User: The target is a ketosteroid isomerase-related protein from Hyphomicrobiales.

Target sequence: MQARDTAEVIRRFNQALEEHNPAIFEDLVAPDCVMESIQPAPNGTRYEGYDVNLTFWQAMAADRVNLFEVEDIFVMGDRANIRWRFHFGDDGSVRGVSLIRVRDGRIVEALAYAKIPGQSAPLPK

Starting nanobody, numbered sequentially: DVQLVESGGGLVQAGGSLRLSCAASGFTLGDYYSYWGRQAPGKGREWVSGIARGGDRTYYASSVKGRFTISRDNAKNTLYLQMNNLKPEDTALYYCATVRLDYRLLTGMDRYWGQGTQVTVSS

A model of the two together, with the target as the first chain:
């Protein structure tokens, strides 16, 4: 996998989120894709396979209330780091990084890490 | 508790139509991204169509675009899939599902789906 192919996958990933178009992900997720969420400690939750990873990113793309903001992208070979800020609909945010590996034009691995959330007031209920 | 119950499946000849329903209880369907998936025998699950939480956008897999229409009735808390011009390759167990992303805890995704309703398209 060349860095140009990786960069194109990440560009399309960002396009899906920016345009709120989950259908773009249909071609971006590998059959054996693995994602790890940030919590719970120590490992997060591991999501394996096409279906679960596709639907996770589709839900994110379709959401116009809680927003994923890309801050920076670094691509090297078949890997990319995406630095992001995630905006909650209630004015909070968190910053993180996703470590992405690409194979044959599809995402095969996405490992997420975030800044440790600071102490905040509990959200009103 | 969260429950999704699909109905409307059956046997239909190629070129025919069916309308699937998915009744949700225990939560408000319109608060989450919802979708129809399907699983043919011996195959993995395939995403078919999705609808945004606000209901203003709908999305389709390339294999069904132009033939299938997803919709939601918020008053009835029910998701629908209108399937037209059915083909034998559309034969599958169809299920509806919702995705709950836990943004505050950063725990990722909870996904809930029903047992499914069988659609069989004969040639």
């Amino acid at each position: 996998m060349q860095a140009r192919d990786t960069a194109e996958v990440i560009r399309r990933f960002n396009q899906a989120l920016e345009e709120h178009n989950p259908a773009i992900f249909e071609d971006l997720v590998a059959p054996d894709c693995v994602m790890e969420s940030i919590q719970p400690a120590p490992n997060g939750t591991r999501y394996e396979g096409y279906d679960v990873n596709l639907t996770f990113w589709q839900a994110m793309a379709a959401d116009r209330v809680n927003l994923f903001e890309v801050e920076d992208i670094f691509v090297m070979g078949d890997r990319a780091n995406i630095r992001w800020r995630f905006h909650f609909g209630d004015d909070g945010s968190v910053r993180g990084v996703s470590l992405i590996r690409v194979r044959d034009g599809r995402i095969v691995e996405a490992l997420a890490y975030a800044k440790i959330p600071g102490q905040s007031a509990p959200l009103p209920k | 508790d969260v429950q999704l119950v699909e109905s409307g499946g059956g046997l239909v000849q190629a070129g025919g139509s069916l309308r699937l329903s998915c009744a949700a209880s225990g939560f408000t369907l319109g608060d989450y991204y919802s979708y129809w998936g399907r699983q043919a025998p011996g195959k993995g699950r395939e995403w078919v169509s999705g609808i945004a939480r606000g209901g203003d956008r709908t999305y389709y897999a390339s294999s069904v675009k132009g033939r299938f229409t997803i919709s939601r009735d918020n008053a009835k808390n029910t998701l629908y899939l209108q399937m037209n011009n059915l083909k034998p390759e559309d034969t599958a167990l169809y299920y509806c599902a919702t995705v709950r992303l836990d943004y505050r805890l950063l725990t990722g995704m909870d996904r809930y789906w029903g047992q499914g309703t069988q659609v069989t398209v004969s040639s």

Advisor: All structures and outcomes here are computed predictions, assessed at the binding interface, rather than measurements.

User: What does Y33→N + L105→N do to the binder?

Advisor: Predicted binding is greatly reduced. In the starting design, Y33 in CDR1 rests against the target's Q58, A59 and A62, while L105 in CDR3 makes a backbone hydrogen bond to target Q39. The variant cannot be placed reliably on the target, so its contacts are unknown, and neither mutation can be blamed alone.

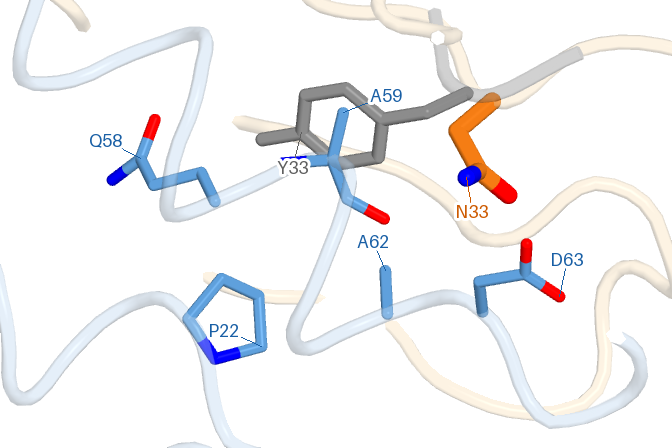
Y33→N overlaid on the earlier pose near target Q58, A59 and A62, with the old side chain gray, the new one orange and target residues blue. Dashes in these pictures mark polar contacts in a single prediction; the text counts only contacts that most of the models share.

User: And Y33→T alone?

Advisor: It is far inferior by the score, again with no dependable pose. Threonine is probably too small to replace the ring that lies along the target helix at Q58, A59 and A62. The starting design remains the parent, the best design so far.

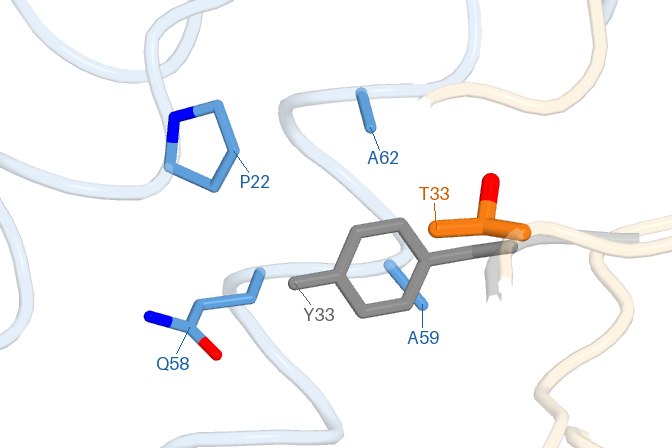
Y33→T overlaid on the earlier pose beside target P22, Q58, A59 and A62.

User: What about G108→I in CDR3?

Advisor: Predicted binding is improved, and this becomes the parent. Glycine only grazes target S37, Y47 and F56, whereas isoleucine sits against Y47 and F56 and makes a backbone hydrogen bond to Y47. A branched hydrophobic side chain plausibly fills unused space beside those rings. Binder Y103 also shifts, trading target D63 and F88 for A59 and M60.

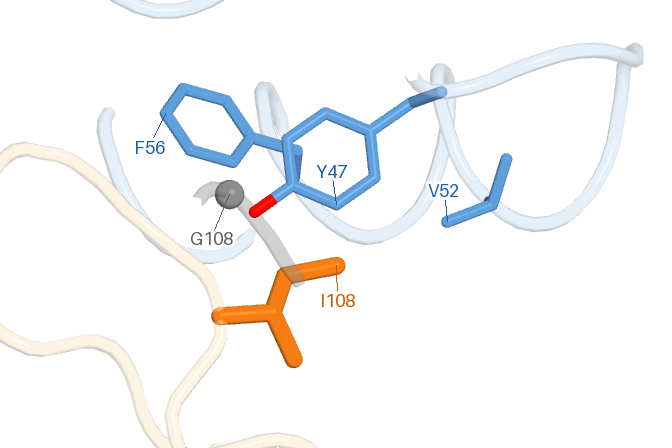
G108→I with target Y47, V52 and F56, the old binder overlaid on the new pose.

User: How does Y33→F fare on that parent?

Advisor: It is predicted to diminish binding. Phenylalanine still covers target Q58, A59 and A62, but lacks the hydrogen bond that tyrosine makes to Q58 in this parent. The missing hydroxyl is a likely cause, although binder W47 and R104 also lose contacts.

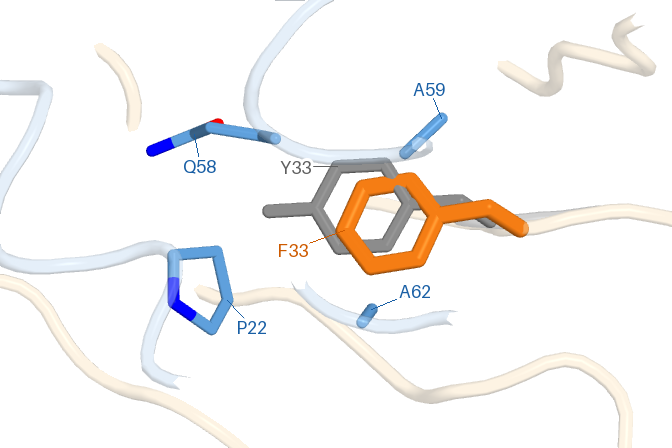
Y33→F beside target Q58, A59 and A62.

User: What happens with Y33→Q?

Advisor: Predicted binding is sharply reduced. Glutamine touches target A59 and hydrogen-bonds to its backbone, but gives up Q58 and A62. A flexible polar chain seems a poor substitute for a broad ring, even when it finds a partner.

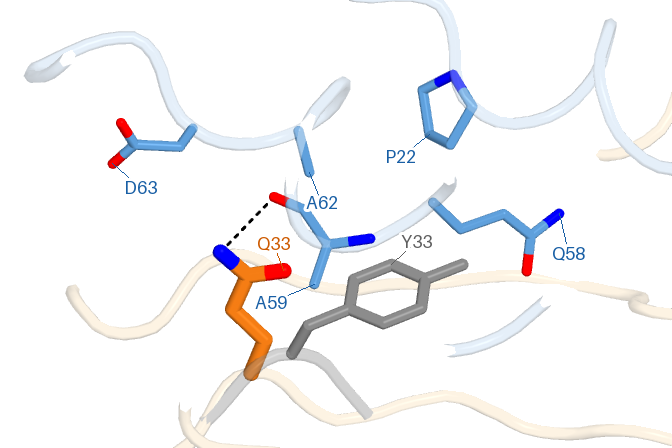
Y33→Q near target Q58, A59, A62 and D63.

User: And Y59→M in CDR2?

Advisor: By the score, it is far inferior. Tyrosine leans on target P22 and hydrogen-bonds to the backbone of H20. Methionine keeps P22 and reaches Q58, but loses that bond, and contacts made by binder Y33 and Y35 rearrange. The cost could come from losing the ring, the hydroxyl or both.

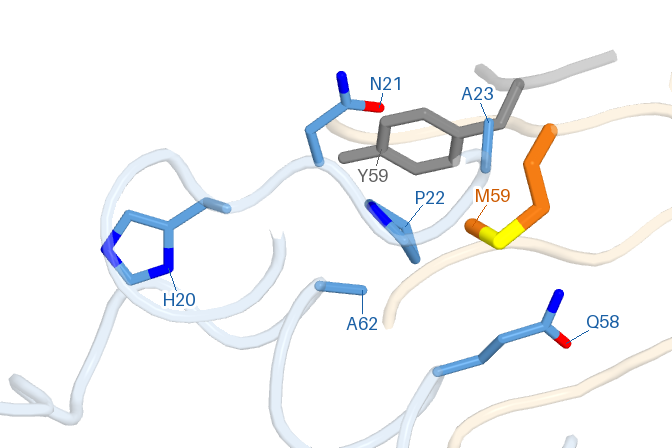
Y59→M among target H20, P22 and Q58.

User: What comes of R57→N + L105→G?

Advisor: The pair is predicted to boost binding and joins G108→I in the parent. In CDR2, R57 puts a positive charge beside the target's R64, and asparagine replaces that likely repulsion with a hydrogen bond. In CDR3, leucine's packing against target Q39 gives way to main-chain hydrogen bonds between glycine and target I38 and Q39. Binder R111 also gains a salt bridge to target D51, while binder Y33 loses its bond to Q58. Either mutation could account for the gain.

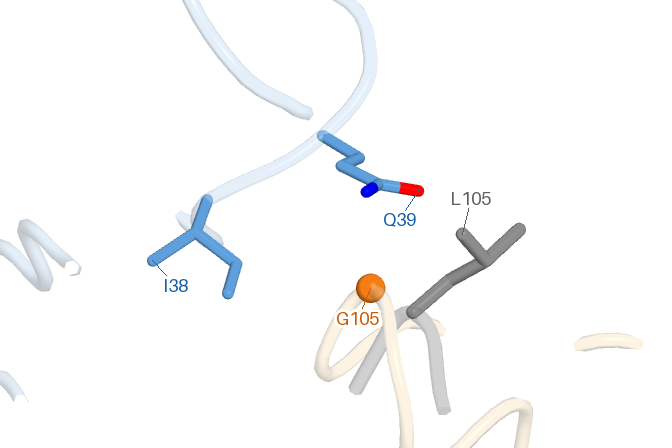
L105→G beside target I38 and Q39.

User: What does G105→R do?

Advisor: Predicted binding is essentially unchanged, so the parent keeps glycine. Arginine lies against target Q39 but forgoes the main-chain bonds to I38 and Q39, while binder L106 picks up target M60 and F86. These exchanges may balance, which suggests that glycine is not essential here.

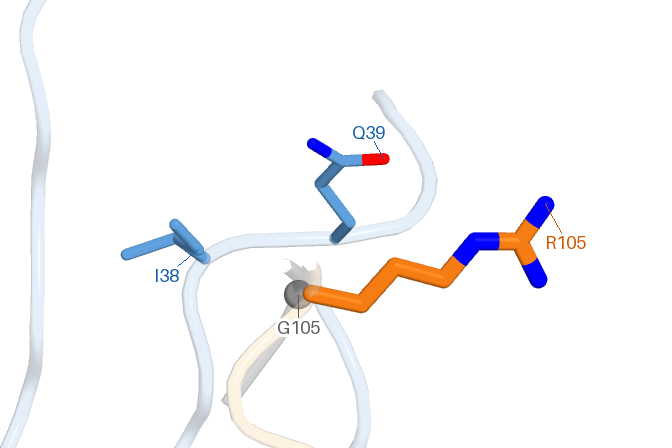
G105→R next to target I38 and Q39.

User: How does Y33→F compare with the current parent?

Advisor: This time the two are about level by the score. Both rings cover target Q58, A59 and A62. Tyrosine has no hydrogen bond to Q58 in this parent, which may explain why removing its hydroxyl now costs nothing evident. The same mutation can behave differently as its surroundings change.

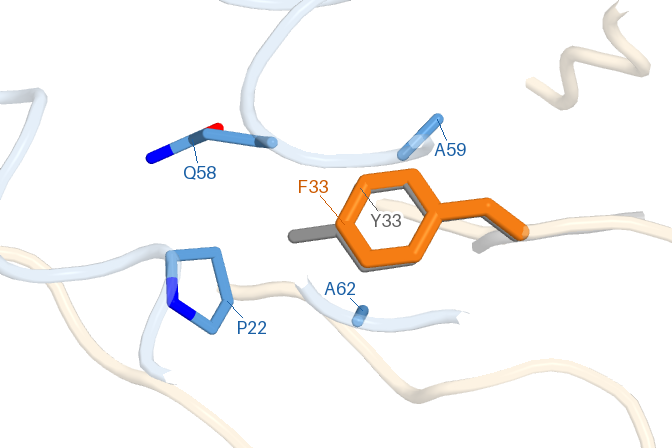
Y33→F with target P22, Q58, A59 and A62.

User: And Y33→F + S34→T?

Advisor: Predicted binding is reduced. The ring keeps its contacts, and Y33→F alone is neutral on this parent, so the comparison points to S34→T, at least alongside phenylalanine. Neither serine nor threonine touches the target consistently, so direct contacts do not explain the loss. The extra methyl group might disturb the binder's local structure.

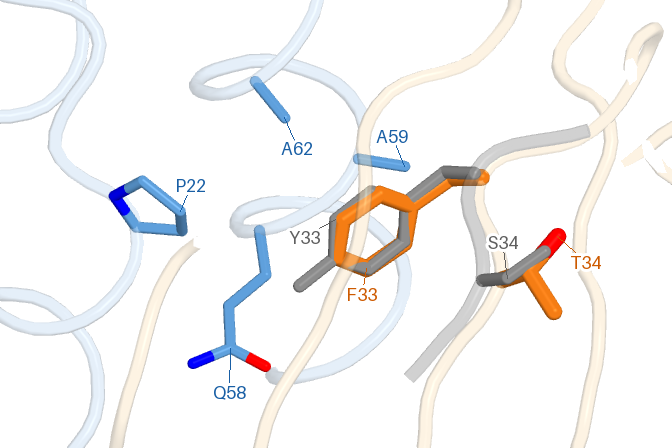
Y33→F + S34→T, shown with target Q58, A59 and A62.

User: What about T107→I in CDR3?

Advisor: It leaves predicted binding about the same and is not kept. Both side chains merely brush target S37, Q39, T45, Y47 and F56. Added hydrophobic surface presumably earns little when it does not settle against anything.

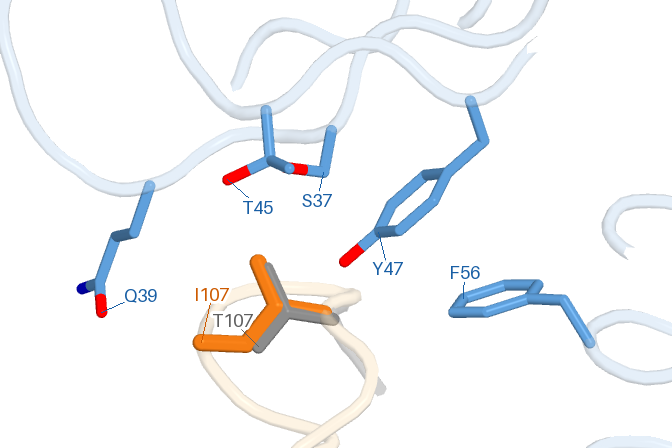
T107→I near target S37, Q39, T45, Y47 and F56.

User: How does Y33→T + Y59→L turn out?

Advisor: It is predicted to diminish binding greatly. Threonine retains target A59 but loses Q58 and A62, while leucine keeps target P22 and adds N21. Binder W47 also loses its hydrogen bond to target Q58. The result fits the earlier Y33→T step, but the leucine's share cannot be separated.

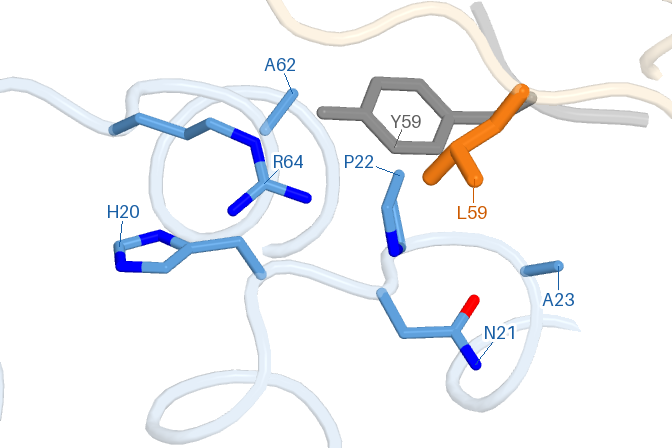
Y59→L beside target H20, N21 and P22.

User: What is the effect of Y103→R?

Advisor: Predicted binding is roughly unchanged, and tyrosine stays. Its ring nestles among target M60, D63, N66, F86 and F88, with a hydrogen bond to D63. Arginine exchanges all this for a salt bridge to target D90, while binder L106 gains target Q39 and F86. CDR3 appears able to compensate by using a different set of contacts.

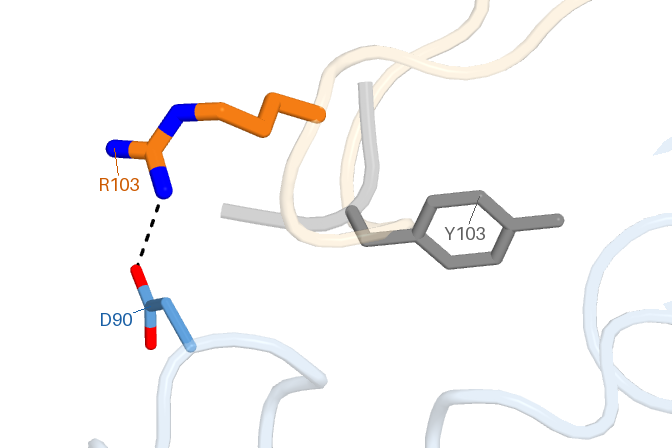
Y103→R with target D90, the old binder overlaid on the new pose.

User: And Y33→W + R104→K?

Advisor: The pair is comparable to the parent by the score and is not adopted. Tryptophan preserves the contacts with target Q58, A59 and A62 and extends to P22, consistent with a preference for aromatic rings. R104 lies against target F88 and pairs with D90, whereas lysine only skims Q39 and F88. Either that salt bridge matters little, or the larger ring offsets its loss.

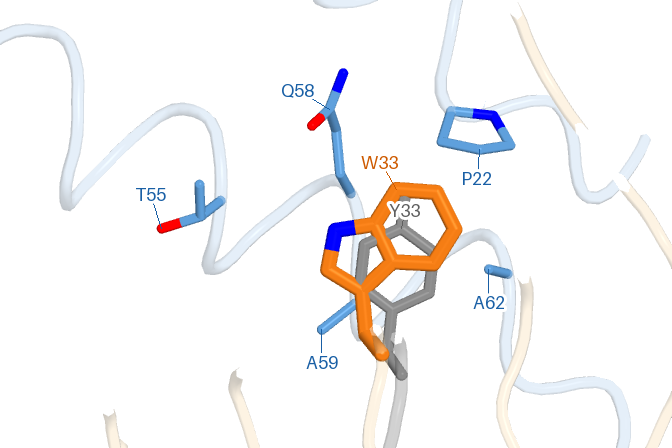
Y33→W among target P22, Q58, A59 and A62.

User: What does Y33→R give?

Advisor: Predicted binding is greatly reduced. Arginine touches target A59 and forms a salt bridge with D63, but leaves Q58 and A62. Even a complementary charge apparently cannot replace a flat ring on this helix.

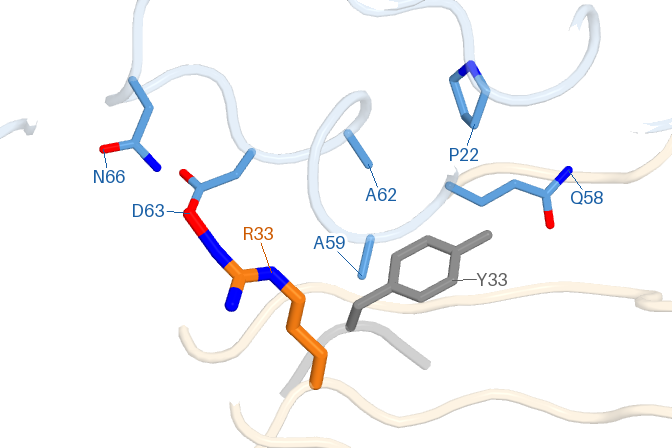
Y33→R near target Q58, A59, A62 and D63.

User: How about R53→L + V99→S?

Advisor: This variant is far inferior by the score. In CDR2, leucine still touches target D63 but cannot form arginine's salt bridge to it. In CDR3, valine presses against target T55, which serine hardly reaches. The salt bridge from binder R111 to target D51 disappears too. Lost charge pairing and lost packing may both contribute, and this step cannot tell them apart.

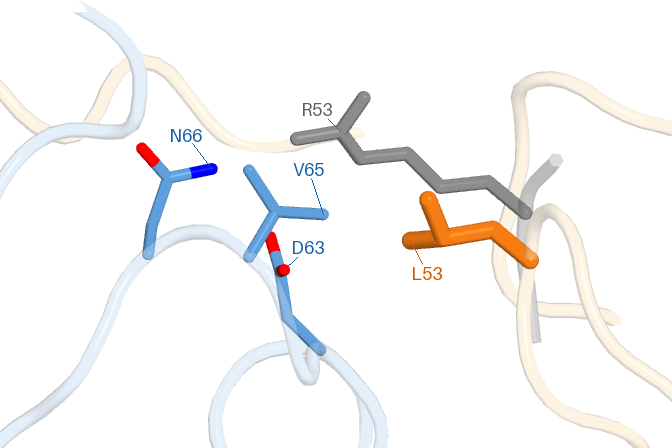
R53→L beside target D63, V65 and N66.

User: What happens with Y59→F + Y103→W?

Advisor: Predicted binding holds about steady, and the parent stands. Phenylalanine keeps target P22 and adds N21 and A62. Tryptophan occupies the same target patch as Y103, formed by M60, D63, N66, F86 and F88, without the hydrogen bond to D63. Together, these aromatic replacements seem to preserve enough packing to do without the hydroxyls.

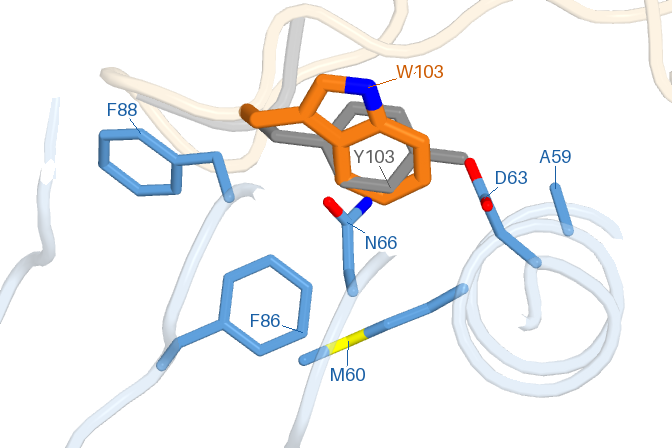
Y103→W among target M60, D63, N66, F86 and F88.

User: And R104→Y + G105→L?

Advisor: The combination is predicted to diminish binding. Tyrosine keeps target F88 but loses the salt bridge to D90, and leucine rests on target Q39 in place of glycine's main-chain bonds to I38 and Q39. Similar losses are tolerated separately in earlier steps, so the cost may come from combining them or from these particular side chains.

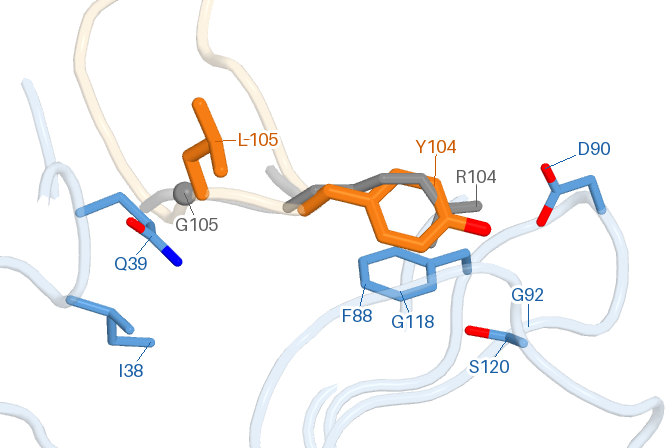
R104→Y + G105→L with target I38, Q39, F88 and D90.

User: Which design is best overall?

Advisor: The one carrying R57→N + L105→G + G108→I, which is far superior to the start by the score and has a confidently predicted interface.

Its sequence: DVQLVESGGGLVQAGGSLRLSCAASGFTLGDYYSYWGRQAPGKGREWVSGIARGGDNTYYASSVKGRFTISRDNAKNTLYLQMNNLKPEDTALYYCATVRLDYRGLTIMDRYWGQGTQVTVSS

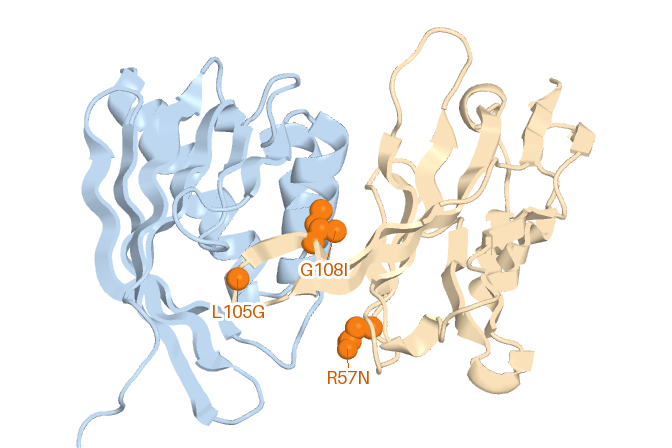
The whole final complex, with the target pale blue, the binder pale orange and side chains that differ from the start as orange spheres.

User: What does this target want from a binder?

Advisor: The predictions most clearly favor an aromatic ring at binder position 33, lying across target Q58, A59 and A62. Tyrosine is the safest choice, with phenylalanine or tryptophan tolerated in some settings. They also favor a ring at 59 against target P22 and a hydrophobic side chain such as isoleucine at 108 against target Y47. Binder Y35, W47 and L101 contact the same helix as Y33, though no step tests them.

Around this packing, the favored design pairs binder R53, R104 and R111 with target D63, D90 and D51, respectively. It also places neutral N57 beside target R64, V99 against target T55, and G105 along the target backbone at I38 and Q39. Support for these choices is less direct, coming from contacts and paired mutations. Binder positions 103, 105 and 107 allow some variation.

The predictions argue against small or flexible polar residues at 33, methionine at 59, and threonine at 34 alongside F33. They also disfavor the pairs R53→L + V99→S and R104→Y + G105→L, and possibly a positive charge facing target R64.